# A minibinder for integration host factor subunit beta

The target was integration host factor subunit beta from a Verrucomicrobiales bacterium.

Target sequence: MFPIEEHHTLTKKGIAQYVSQQEGTERPVSQHDLQVIVHHTLDCISDALAEGRKVELRNFGVFDVVTRKARVGRNPKKPTVTVQIPPKKTVRFRPGKELKSAVSHLGLAE

Starting binder: MSKKLTLKNLRELMKSVMEIQKPNIKNAARKYKKAGGKKGKGKKLKKELKRYARRYRKSRKSFSEILEKYEKES

Predicted starting complex, target first:
């Protein structure tokens, strides 16, 4: 059930809540402290990617920065007018084997 | 996989975060120096460097406080 049933979207708060409910330790890390840890972890990843660095997370996947090719676009209000869209850096995520397998159980429409 | 968060795992996470952040500061400083510190592009690069340094300090403080909190109870 925990925690993001209504919106189908997991948030940083939801991650911290999920992790905080793991039992069996005398001194579980509080949800608040977990939220702080998650925040700084994600900030660290964001900053590394902003510097063009690859972020590899074993058993999860790899984030890297790739260049999107230049292309031609069009203004929807003036479709006969073309606009040059310059090359742009973007973030790509490549899921690892375990994650790919887990997602494949979601089934396909066809 | 373990469902528990341990003090060892927390220390390892803190170390990993810090090891990622240090090169970011170095790289940002290098880019700023290479731009000659000039207004415009250099100003943007200096702001970026300050942002990384601030995040490093906040992360270090937050993780240290959390680790100290749970270490005192052992």
């Amino acid at each position: 059930m925990f925690p993001i049933e209504e919106h189908h979207t997991l948030t940083k708060k939801g991650i911290a809540q999920y992790v905080s409910q793991q039992e069996g330790t005398e001194r579980p890390v509080s949800q608040h402290d977990l939220q702080v840890i998650v925040h700084h972890t994600l900030d660290c990843i964001s900053d590394a990617l902003a510097e063009g660095r690859k972020v590899e997370l074993r058993n999860f996947g790899v984030f890297d920065v790739v260049t999107r090719k230049a292309r031609v676009g069009r203004n929807p209000k003036k479709p006969t007018v073309t606009v040059q869209i310059p090359p742009k850096k973007t973030v790509r995520f490549r899921p690892g084997k375990e994650l790919k397998s887990a997602v494949s159980h979601l089934g396909l429409a066809e | 996989m373990s469902k528990k968060l341990t003090l060892k795992n927390l220390r390892e996470l803190m170390k990993s975060v810090m090891e990622i952040q240090k090169p970011n500061i170095k790289n940002a400083a290098r880019k700023y120096k290479k731009a000659g510190g000039k207004k415009g592009k250099g100003k943007k690069l200096k702001k970026e460097l300050k942002r990384y340094a601030r995040r490093y300090r906040k992360s270090r403080k937050s993780f240290s406080e959390i680790l100290e909190k749970y270490e005192k109870e052992s």

All structures and binding outcomes here were computed, not measured.

## The target's helical face

The first trial combined N27S in the binder's first helix with R55K in its second, and the variant was predicted to associate more readily than the start. The start had no reliable placement on the target. Now S27 grazed the target's E51, while K55 formed salt bridges with the target's D43 and D47. Arginine is also positive, so charge alone did not explain the gain. This became the working design.

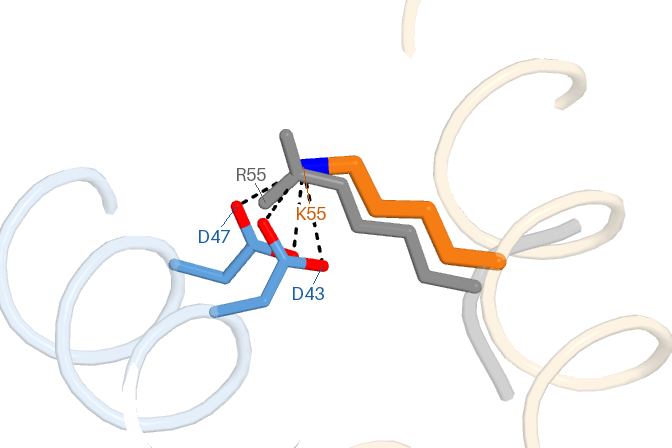
R55K beside the target's D43 and D47, with the old side chain gray, the new one orange and target residues blue, as in all close-ups. Each close-up shows one of several predicted models, with close polar atoms joined by dashes; only those that persist from model to model count as bonds in the text.

With V17Q and I20Y in the first helix, binding was expected to fall sharply. V17 had rested against the target's T41 and C44, and I20 against C44, but the variant could not be placed reliably. Larger, more polar side chains may have suited this patch poorly. Both were discarded.

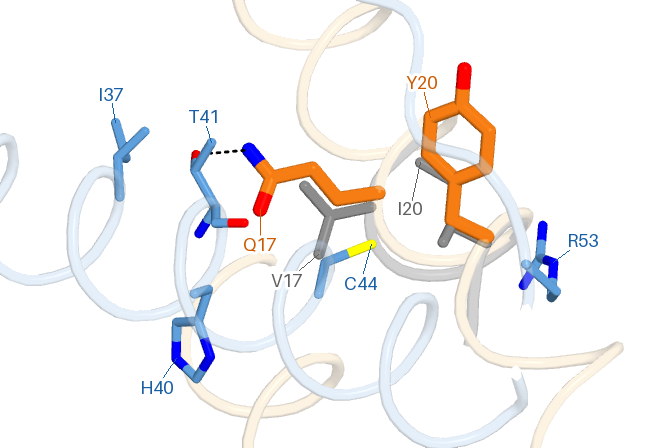
V17Q and I20Y with the target's I37, H40, T41, C44 and R53.

For L13Q, also in the first helix, the prediction was enhanced binding. Leucine had only brushed the target's I37 and T41, whereas glutamine hydrogen-bonded to T41, probably making better use of that hydroxyl. The binder's L10 also reached the target's V29, though its S62 lost a hydrogen bond to the target's H40. L13Q was kept.

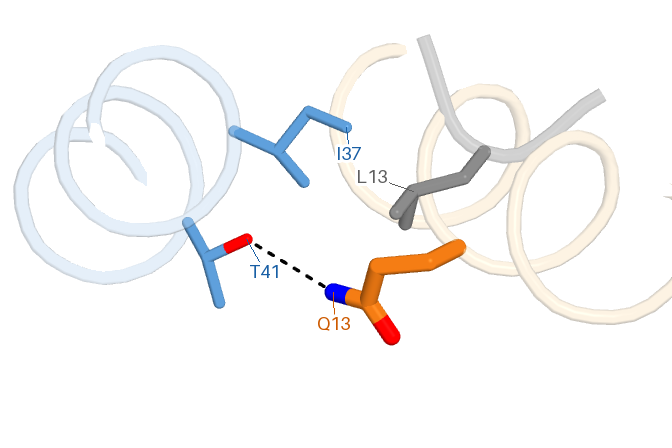
L13Q with the target's I37 and T41.

The variant carrying P23A and K58E was predicted to associate more readily than the working design. Position 23 drew back from the target's R53, and position 58 still only skimmed the target's H40. The binder's N24, however, traded contact with the target's E51 for A48 and a hydrogen bond to the C44 backbone. Removing a helical proline may have let this stretch settle. Both mutations stayed.

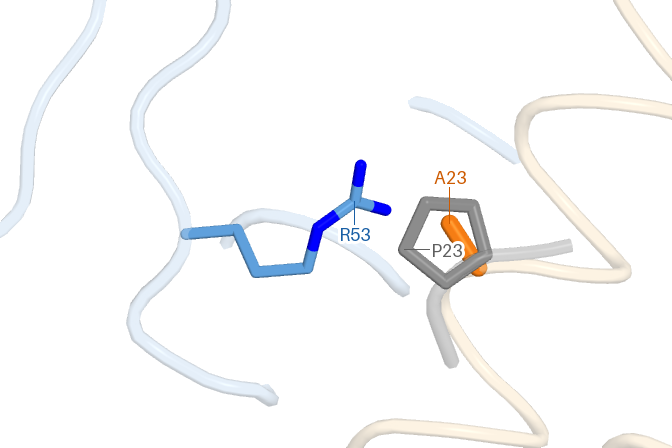
P23A near the target's R53.

## From the target's V29 to its R53

With L10M and Y52T, binding was expected to decrease. M10 kept leucine's contact with the target's I37 and also touched V29. In the second helix, Y52 had lain against the target's D47 and E51, hydrogen-bonding to the latter, while the shorter threonine made no lasting contact. That loss seemed the likelier cause, and neither mutation was kept.

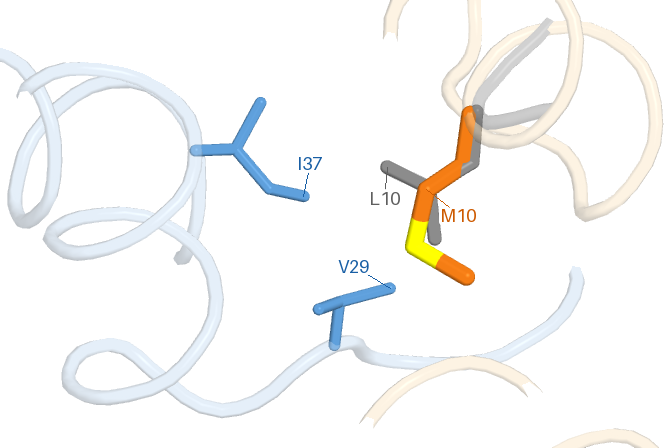
L10M with the target's V29 and I37.

S59L and I66W, both in the second helix, were predicted to reduce binding greatly. L59 still touched the target's H40 but lacked serine's hydrogen bond. W66 kept contact with the target's D33 and exchanged V36 for V29 and I37. Meanwhile the binder's F63 lost the target's I37 and H40, suggesting that the added bulk displaced the helix. The pair was dropped.

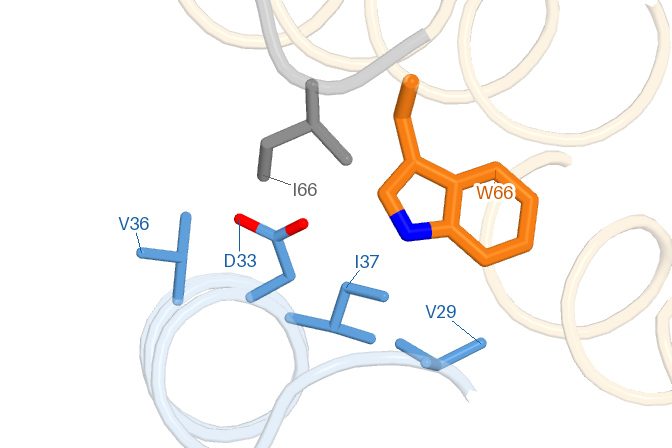
I66W with the target's V29, D33, V36 and I37.

The L10I, I20F and S59K variant was predicted to associate about as readily as the working design. I10 touched the target's V29 instead of I37. F20 spread beyond the target's C44 to I45, A48, R53 and V55, and K59 replaced a hydrogen bond to the target's H40 with a salt bridge to D43. The binder's Y70 lost contact with the target's D33, so gains and losses may have cancelled. The working design stood.

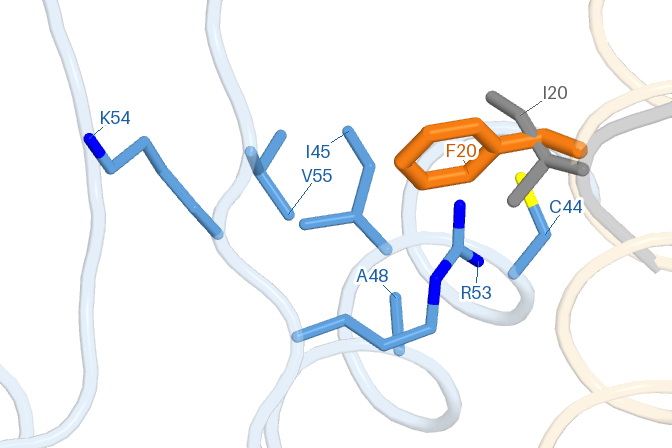
I20F with the target's C44, I45, A48, R53, K54 and V55.

With N24E, K55H and S59A, binding was expected to increase. E24 turned a hydrogen bond with the target's R53 into a salt bridge, although it lost the bond to the C44 backbone and sat near the like-charged E51. H55 gave up lysine's salt bridges but lay against the target's D43 and D47, hydrogen-bonding to D47. A59 touched the target's H40 without serine's hydrogen bond. The new charge pair may have helped, but no mutation was tested alone. All three entered the working design.

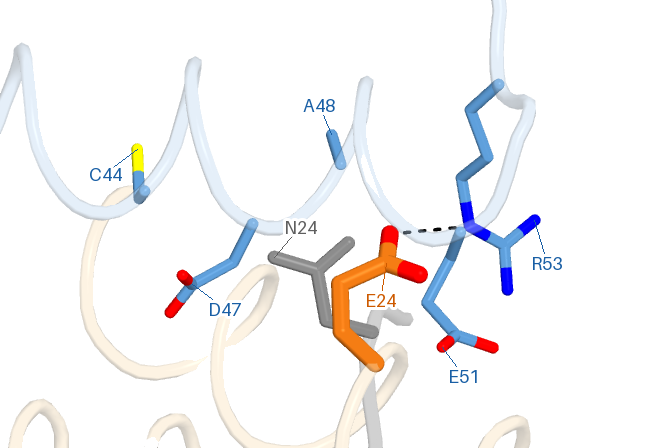
N24E with the target's C44, D47, A48, E51 and R53.

## Around the target's V36 and H40

For V17G and I66M, the prediction was much weaker binding, with no dependable placement. V17 had fitted against the target's H40, T41 and C44, and I66 against D33, V36 and I37. Glycine removes a side chain and tends to destabilize helices, while methionine is more flexible than isoleucine. Either could have mattered, and both were rejected.

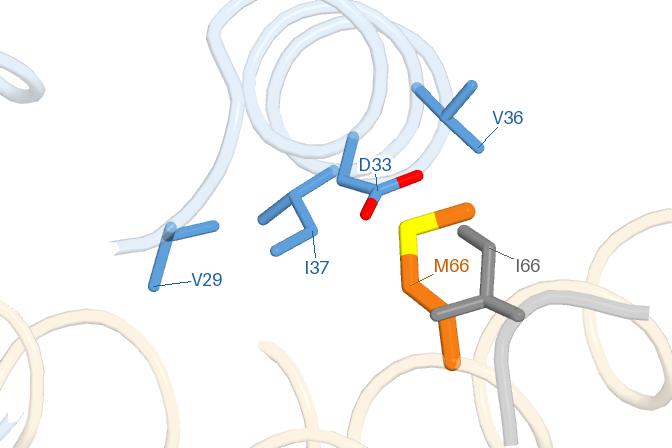
I66M with the target's V29, D33, V36 and I37.

The A23V, R51Y and A59R variant was predicted to associate far less readily. A23 had scarcely met the target's R53, R51 had formed a hydrogen bond with the target's S46 and a salt bridge with D47, and A59 had sat against the target's H40. No reliable complex emerged. Tyrosine could not replace that salt bridge, one plausible cause among the three changes. None was retained.

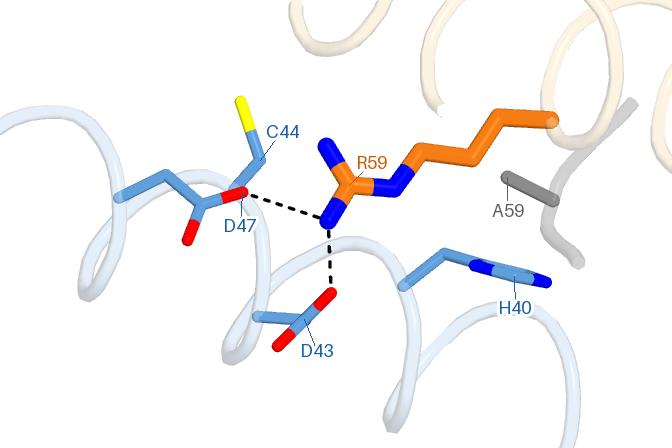
A59R with the target's H40, D43, C44 and D47.

## The binder's ends and first helix

With L5E and Y70E, binding was expected to drop steeply, and the binder's position became uncertain. L5, in the opening loop, had nestled against the target's E23, P28 and L34. Y70, late in the second helix, had covered the target's V29 and D33, hydrogen-bonding to D33 and the S30 backbone. Glutamates would likely lose this packing and repel the target's nearby acids. Both were discarded.

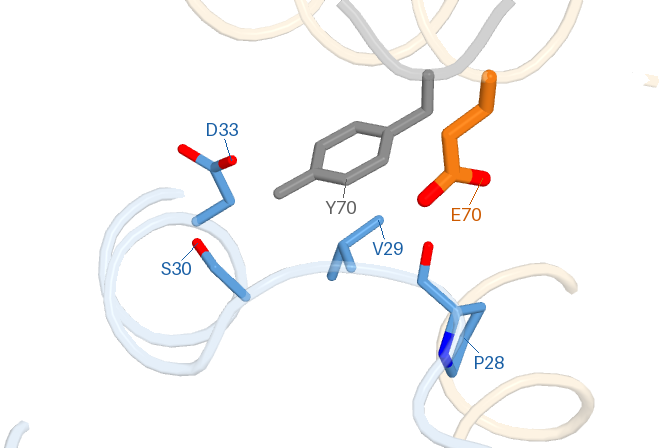
Y70E, laid onto the earlier design's pose, with the target's P28, V29, S30 and D33.

K4F and V17Y were predicted to weaken binding substantially. K4, in the loop, had grazed the target's E23 and E26, while F4 found no regular partner. Y17 kept the target's H40 and C44 and hydrogen-bonded to the H40 backbone, but lost T41. The binder's L5 and L10 also shed contacts, perhaps because the larger ring shifted the helix. Neither mutation stayed.

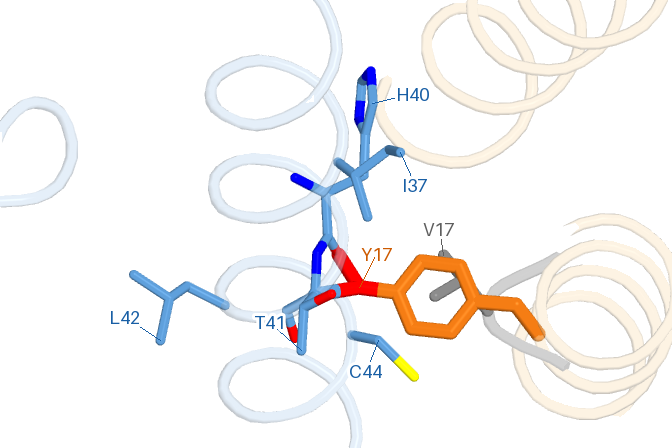
V17Y with the target's I37, H40, T41, L42 and C44.

The M14F and Y70E variant was predicted to associate much less readily and could not be placed with confidence. M14 had leaned on the target's I37, where a rigid ring might fit poorly. Y70E again removed the tyrosine beside the target's D33, making it a shared suspect, though it was never isolated. The working design was unchanged.

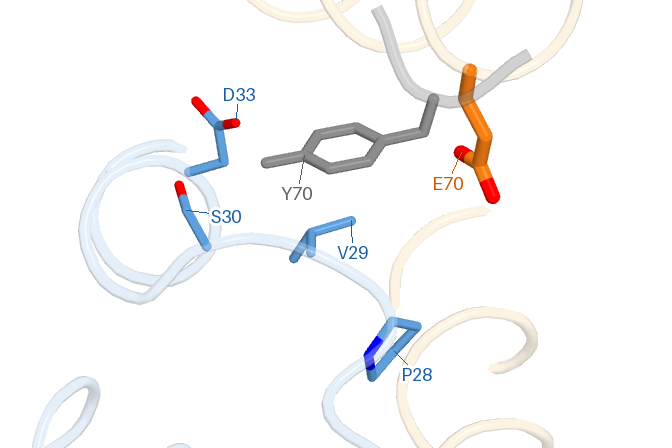
Y70E, laid onto the earlier design's pose, with the target's P28, V29, S30 and D33.

## Along the binder's second helix

With I66L alone, binding was expected to decrease. Leucine touched the target's D33, V36 and I37 just as isoleucine had, although the binder's distant L5 lost the target's P28. The contacts did not clearly explain the result; isoleucine's branching may simply have fitted better. I66 stayed.

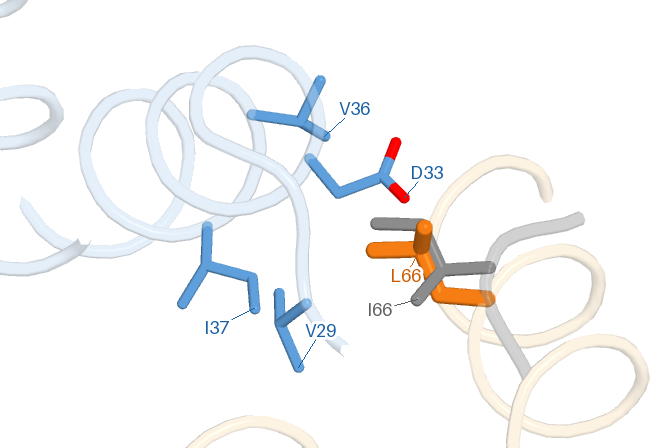
I66L with the target's V29, D33, V36 and I37.

For Q13T and Y52W, the prediction was greatly reduced binding, without a trustworthy complex. Threonine may have been too short to reproduce Q13's hydrogen bond to the target's T41. Y52 had spanned the target's D47, A50 and E51, and tryptophan lacks the hydroxyl that could bond to E51. Both were dropped.

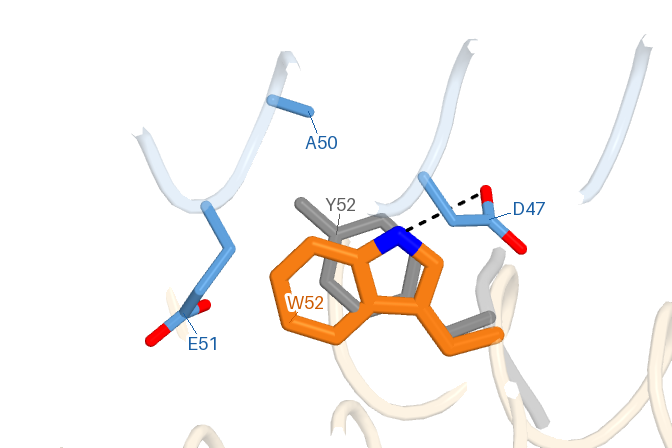
Y52W with the target's D47, A50 and E51.

The A28Y and Y52H variant was predicted to associate far less readily. Y28, in the first helix, touched the target's E51 but lost alanine's backbone hydrogen bond to it. H52 retained only the target's D47, giving up A50 and E51. Losing those bonds to E51 probably contributed, and neither mutation was kept.

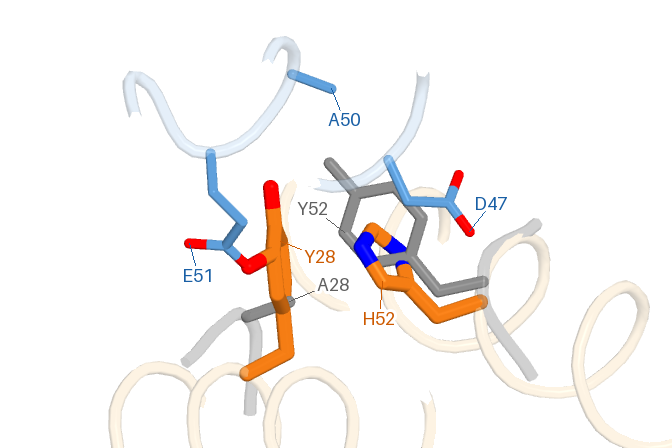
A28Y and Y52H with the target's D47, A50 and E51.

## What the target wants

The best design carried L13Q, P23A, N24E, N27S, R55H, K58E and S59A. It had a confidently modelled interface and was predicted to bind far better than the start.

Final binder: MSKKLTLKNLREQMKSVMEIQKAEIKSAARKYKKAGGKKGKGKKLKKELKRYARHYREARKSFSEILEKYEKES

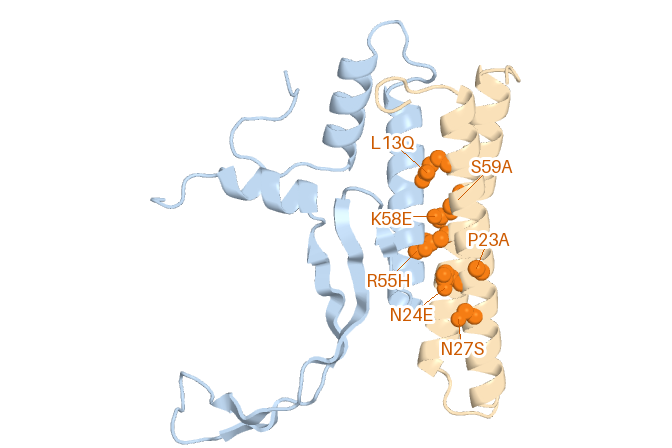
The final complex, with the target pale blue, the binder pale orange and side chains differing from the start as orange spheres.

The predictions favored nonpolar binder side chains along the target's stretch from P28 to C44: leucines at 5 and 10, methionine at 14, a compact valine at 17, isoleucine at 20, phenylalanine at 63 and isoleucine, rather than leucine, at 66. Glutamine at 13 supplied a hydrogen bond to the target's T41.

Around the target's charged residues, they favored the binder's E24 opposite R53, R51 and H55 opposite D47, K31 opposite E51, and K69 opposite D33. Tyrosines at binder positions 52 and 70 combined packing with hydrogen bonds, and the small S27 and A28 bonded to the target's E51.

The predictions argued against replacing either tyrosine or V17, putting acids at 5 or 70, removing the charge at 51, and adding bulk at 28 or 66. Most of these changes came with other mutations, so their individual effects remained inferences.